The starting design was an antibody Fv modelled against a DUF6318 domain-containing protein from Micrococcaceae. Its heavy-chain loops lay across the target's strands, with the light chain alongside, near the target's C-terminus. Every structure was computed, as was every judgement that binding rose, fell or held; nothing was measured.

Target sequence: MLPDVAKTETKEGLEAFAKYWFDLLNSAYQTGDVSGLQSVTDRNCEYCSKLTASLTTNYQGGRWLAGGKITTPAITTSFERSSDGNFQVILQVLQSPISYYETGGKEFRAASNGSNTGNVLLANYVDGAWRVNDLHPIR

Starting design: VH: EVQLQESGAELVRPGTSVKMSCKAAGYPFELHLMGWVKQRPGHGLEWIGDILPVLGFINYNEKFKGKATLTADTSSSTAYMQLSSLTSEDSALYYCARLNTDGSFAFDYWGQGTLVTVSA VL: DIVMTQSPASLSASVGETVTITCRASENIGRYVTWYQQKQGKSPQLLVYNKGKLAEGVPSRFSGSGSGTQFSLKINSLQPEDFGSYYCQHSYSAPLTFGTGTKLEIK

Numbering is sequential along each chain. Binder residues are marked heavy or light, and all others belong to the target. Heavy Leu31, Val54, Leu55 and Phe57 covered a surface that included Thr76, Ile90 and Gln92. Heavy Thr101 hydrogen-bonded to Gln88, and heavy Phe105 rested on His136. The light CDR3 met Arg139. Each step mutated the best design so far, termed the template.

The binder was first changed by heavy L55I and F105L, and what followed for predicted binding was severe impairment. Heavy Leu55 had lain against Ile90 and Gln92, and heavy Phe105 against His136. The variant could not be placed reliably, so its contacts were unknown. Shifting a branch point and removing a ring may each have spoiled the fit.

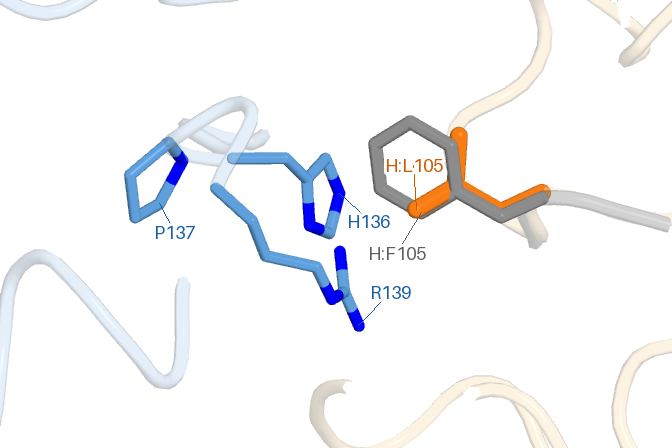
Heavy F105L laid onto the template's pose near His136, Pro137 and Arg139, with the old side chain gray, the new one orange and target residues blue. Each close-up shows one of several predicted models, with close polar atoms joined by dashes; a bond that most other predictions lack is treated as absent in the text.

For light Y92H with A94S, the predicted affinity was an improvement over the template. Light His92 lost the backbone hydrogen bond that tyrosine had made to Arg139, and light Ser94 only grazed that arginine, which alanine had pressed against. Elsewhere, heavy Pro28 reached Ser78, heavy Asp102 formed a backbone hydrogen bond with His136, and light Lys51 paired with Glu46. The benefit may therefore have come from a resettling of the interface. This variant became the template.

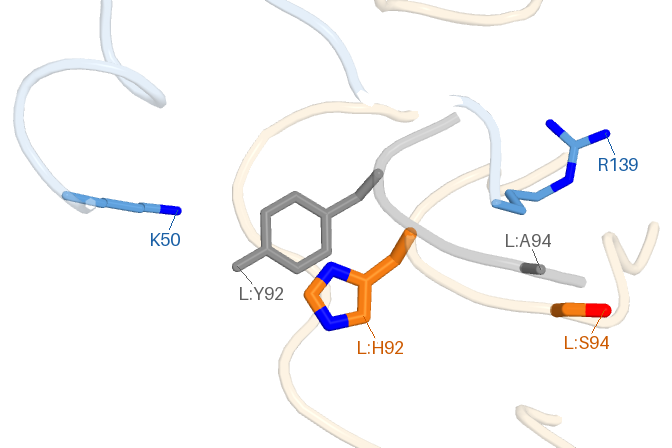
Light Y92H and A94S, shown with target Lys50 and Arg139.

Carrying heavy V54Y and light S93Y, the binder underperformed the template in predicted binding and was set aside. Heavy Tyr54 kept valine's contact with Thr76 and added Ala74, while light Tyr93 gave up serine's marginal contact with Arg139. However, heavy Leu31 lost Thr76 and its backbone bond to Gln88, and heavy Leu55 lost Ile90. The added bulk may have displaced these leucines.

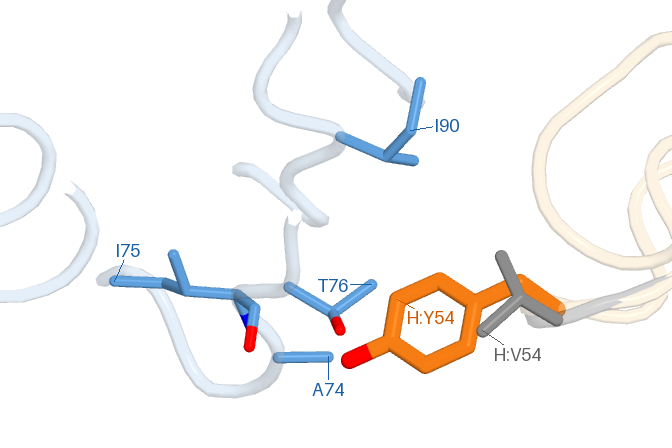
Heavy V54Y beside target Ala74, Ile75, Thr76 and Ile90.

What heavy N59S with light L96W did to modelled binding was reduce it sharply. Heavy position 59 remained at the fringe of the interface, and light Trp96 lay against Arg139 as leucine had. Heavy Phe105 nevertheless lost contact with Ile138, and the salt bridge from light Lys51 to Glu46 broke, possibly because the larger indole crowded this end of the site. The template was kept.

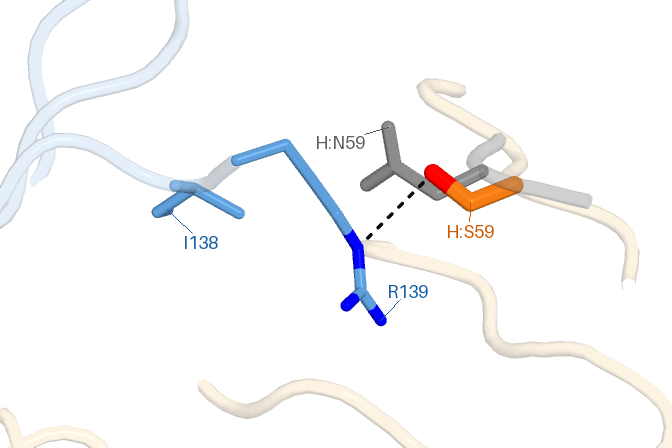
Heavy N59S beside target Ile138 and Arg139.

For heavy D50W with T101E, computed binding deteriorated greatly, and no dependable pose emerged. Heavy Asp50 had formed a salt bridge with Arg139, which tryptophan could not replace. Heavy Thr101 had bonded to Gln88 and touched Val120, where a charge might have been costly to bury. Neither mutation was retained.

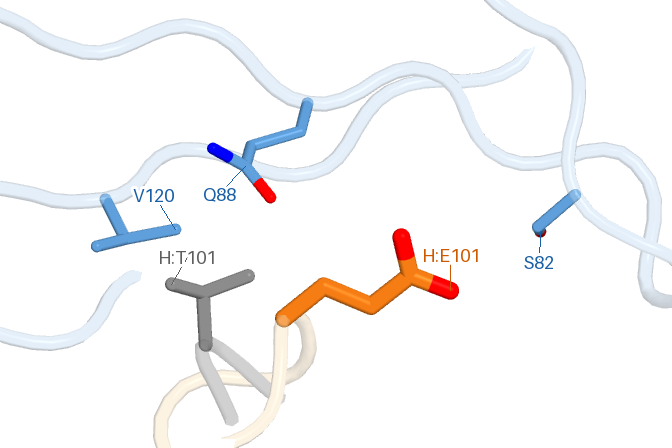
Heavy T101E laid onto the template's pose near target Ser82, Gln88 and Val120.

Modelled next were heavy F105V and light K51P, which appeared to impair binding severely and were discarded. The complex was too uncertain to interpret. Valine offered less reach than the phenylalanine that had met Ile138, while proline removed the charge facing Glu46 and could have distorted the light-chain loop.

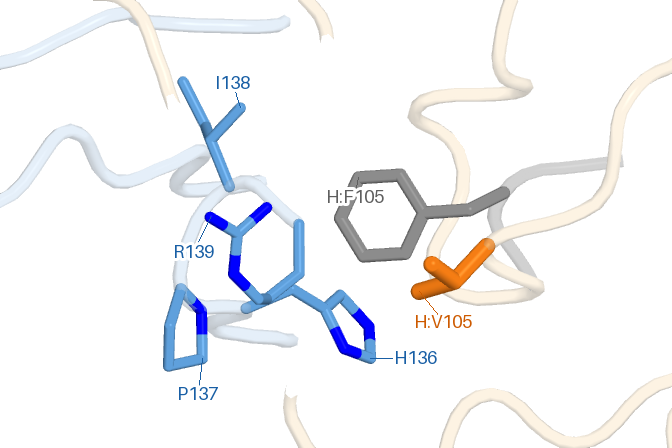
Heavy F105V with target His136, Pro137, Ile138 and Arg139.

The binder was then changed by heavy L31A and L52Y, and a large impairment was predicted, again without a trustworthy pose. Heavy Leu31 had spanned Thr76, Ser78 and Ile90, a surface probably too broad for alanine. Heavy Leu52 had only skimmed Ile90 and Ile138, but may have left little room for a ring. The template stood.

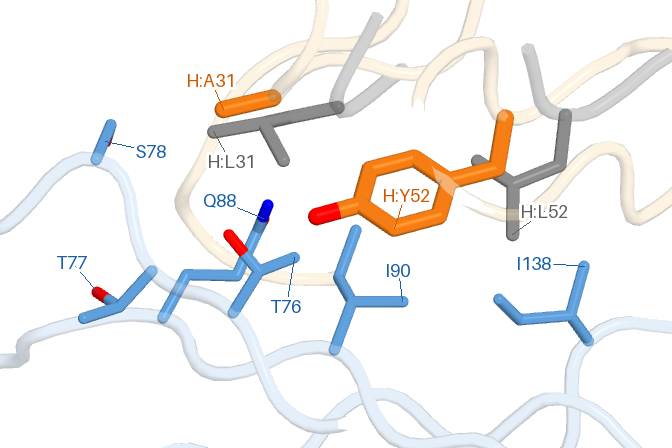
Heavy L31A and L52Y with target Thr76, Ser78, Gln88, Ile90 and Ile138.

For heavy T101Q with light S91T, the affinity prediction was an improvement, and the variant became the template. Heavy Gln101 preserved the hydrogen bond to Gln88 and the contact with Val120, as suited a neutral amide on a nonpolar stem. Light position 91 made no stable target contact before or after. Heavy Leu31 lost its backbone bond to Gln88, and light Lys51 its salt bridge, so the contacts did not explain the gain.

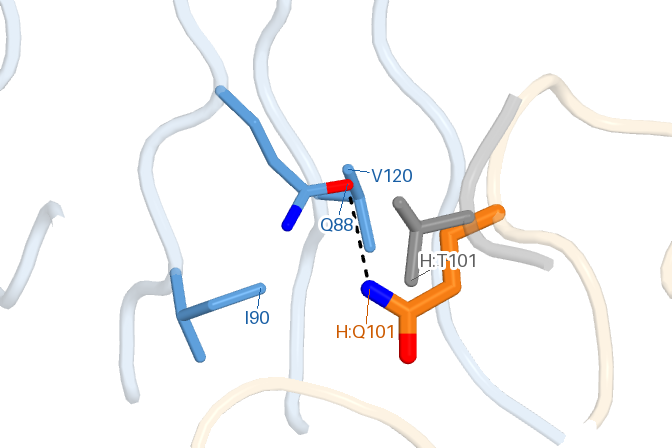
Heavy T101Q beside target Gln88, Ile90 and Val120.

With heavy D102A and F105Y, the binder fell short of the new template in computed binding and was dropped. Heavy Ala102 lost the backbone hydrogen bond to His136. Heavy Tyr105 bonded to the backbone of Pro137 but gave up phenylalanine's packing against His136 and Ile138, apparently a poor exchange.

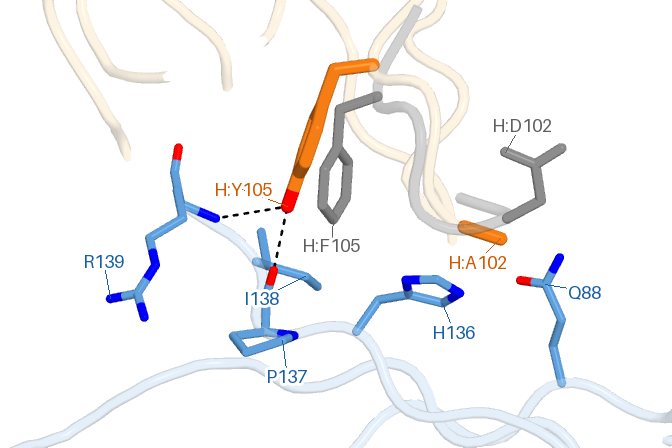
Heavy F105Y and D102A with target Gln88, His136, Pro137, Ile138 and Arg139.

The effect of heavy F57Y with F105Y was a steep reduction in predicted binding. Heavy Tyr57 stayed on Thr117 and Gly118, and turned its contacts with Gln92 and Asn116 into hydrogen bonds. Heavy Tyr105 again bonded to Pro137, and leaned on Arg139 instead of His136 and Ile138. The new bonds may not have repaid the cost of stripping water from the hydroxyls. The template was unchanged.

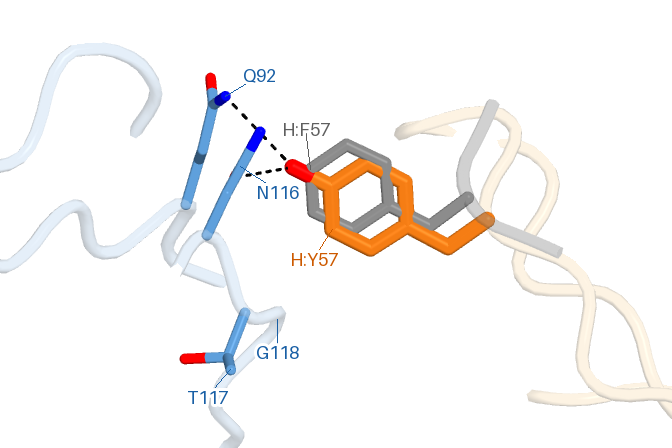
Heavy F57Y against target Gln92, Asn116, Thr117 and Gly118.

For heavy E30A with L55I, binding was expected to deteriorate markedly, and the pair was rejected. Heavy position 30 had no stable target contact in either form. Heavy Ile55 merely brushed Gln92 and its surroundings and lost Ile90, suggesting that leucine's shape mattered beyond its hydrophobicity.

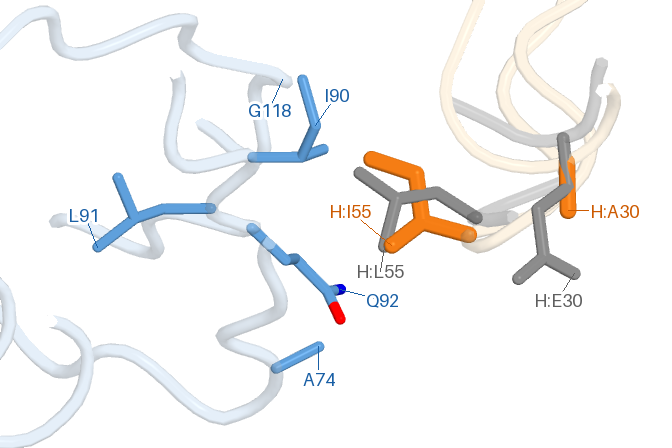
Heavy L55I and E30A with target Ala74, Ile90, Leu91, Gln92 and Gly118.

Heavy L31D and H32Y, modelled together, appeared to weaken binding greatly and were not adopted. Heavy position 32 stayed marginal to Gln88. Heavy Asp31 made only glancing contact where leucine had packed, and heavy Leu55 also lost Ile90. A carboxylate was probably ill suited to this uncharged patch.

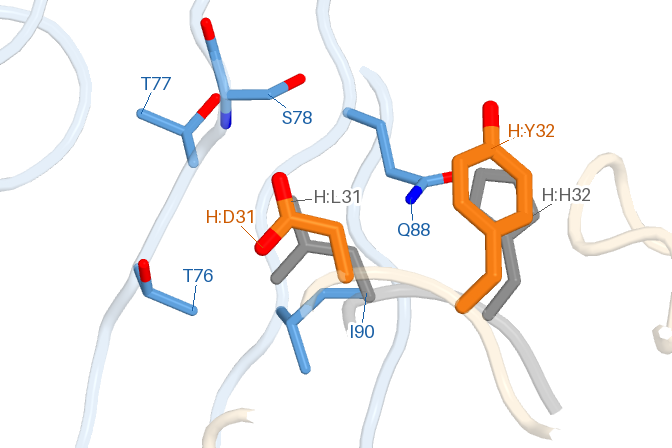
Heavy L31D and H32Y with target Thr76, Thr77, Ser78, Gln88 and Ile90.

The binder was next given heavy L55I and F57Y, and severe impairment was predicted. The original side chains had jointly covered Gln92 and its neighbours, whereas the variant had no reliable placement and was abandoned. Both mutations had appeared in earlier unfavourable pairs, though neither was isolated.

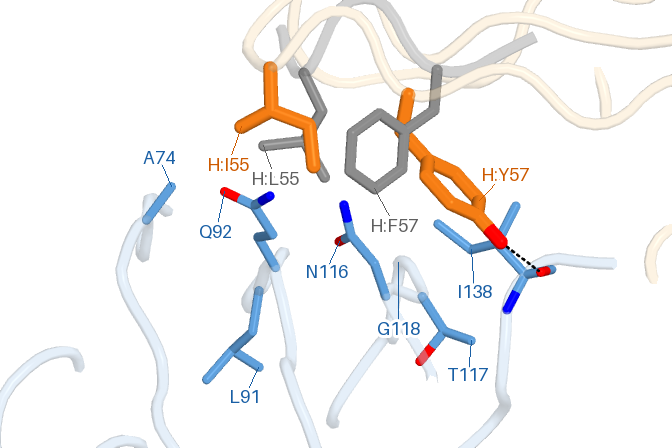
Heavy F57Y and L55I with target residues including Gln92, Asn116, Thr117 and Gly118.

For heavy L31N with L52T, predicted affinity declined far below the template, which was retained. Heavy Asn31 hydrogen-bonded to Thr76 but surrendered leucine's broad packing. Heavy Thr52 settled against Ile90, heavy Pro28 reached Glu80, and light His92 made a backbone bond to Arg139. These additions seemingly could not replace the lost nonpolar cover.

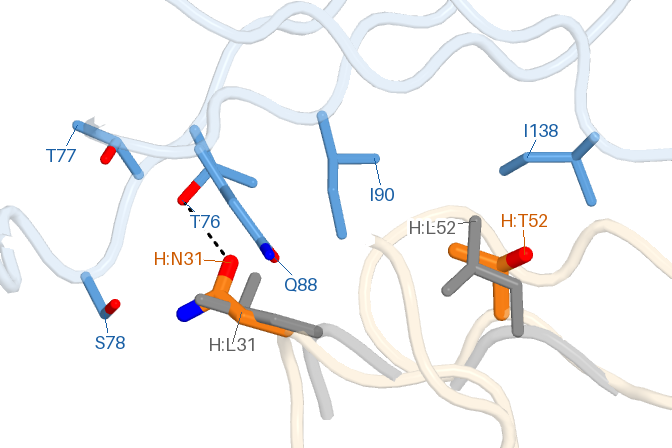
Heavy L31N and L52T with target Thr76, Ser78, Gln88, Ile90 and Ile138.

Bearing heavy Q101T and F105Y, the binder greatly underperformed the template in modelled binding. The restored heavy Thr101 bonded to Gln88 but missed Val120. Heavy Tyr105 kept His136 and bonded to Pro137, yet lost Ile138. Reduced nonpolar contact at either position could have been responsible.

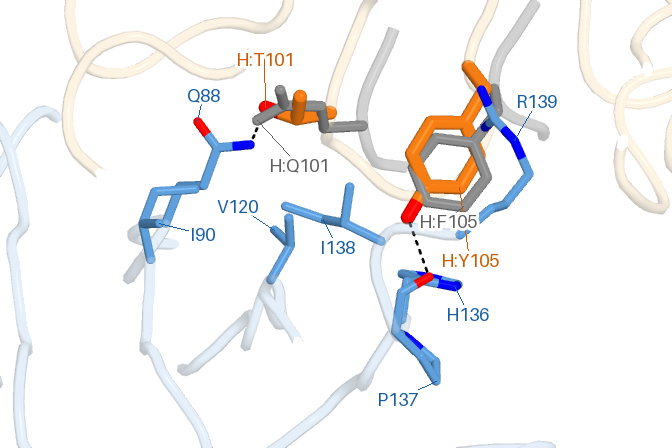
Heavy F105Y and Q101T with target Gln88, Val120, His136, Pro137 and Ile138.

The best design thus carried heavy T101Q and light S91T, Y92H and A94S. It had a confidently modelled interface and was predicted to bind far better than the start.

Final design: VH: EVQLQESGAELVRPGTSVKMSCKAAGYPFELHLMGWVKQRPGHGLEWIGDILPVLGFINYNEKFKGKATLTADTSSSTAYMQLSSLTSEDSALYYCARLNQDGSFAFDYWGQGTLVTVSA VL: DIVMTQSPASLSASVGETVTITCRASENIGRYVTWYQQKQGKSPQLLVYNKGKLAEGVPSRFSGSGSGTQFSLKINSLQPEDFGSYYCQHTHSSPLTFGTGTKLEIK

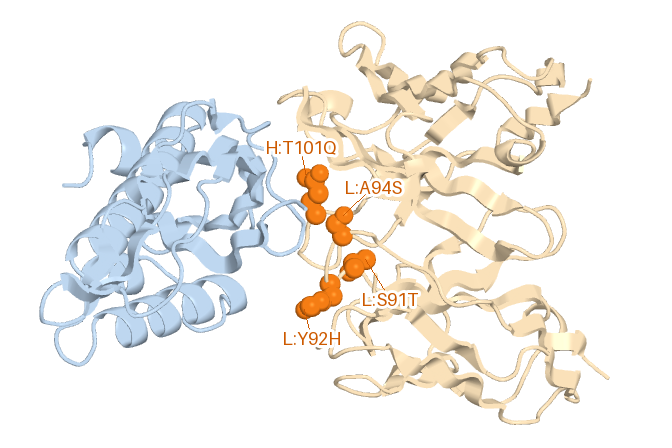
The final complex, with the target pale blue, the binder pale orange and side chains that differ from the start as orange spheres.

The predictions favoured close nonpolar cover of the target's strands: heavy Leu31 and Leu55 around Ile90, compact heavy Val54 on Thr76, heavy Phe57 across Gln92 and Asn116 to Gly118, heavy Leu33 on Ile138, and heavy Phe105 on His136 and Ile138. Polar support came from neutral heavy Gln101 at Gln88, a backbone bond between heavy Asp102 and His136, and a salt bridge from light Arg31 to Glu46. Because mutations came in pairs, individual effects remained inferences. On that basis, the predictions argued against small or polar residues at heavy 31, isoleucine at heavy 55, hydroxyls on either phenylalanine, aliphatic replacements at heavy 105, and loss of the acid at heavy 50 facing Arg139. Extra hydrogen bonds did not rescue variants that gave up packing.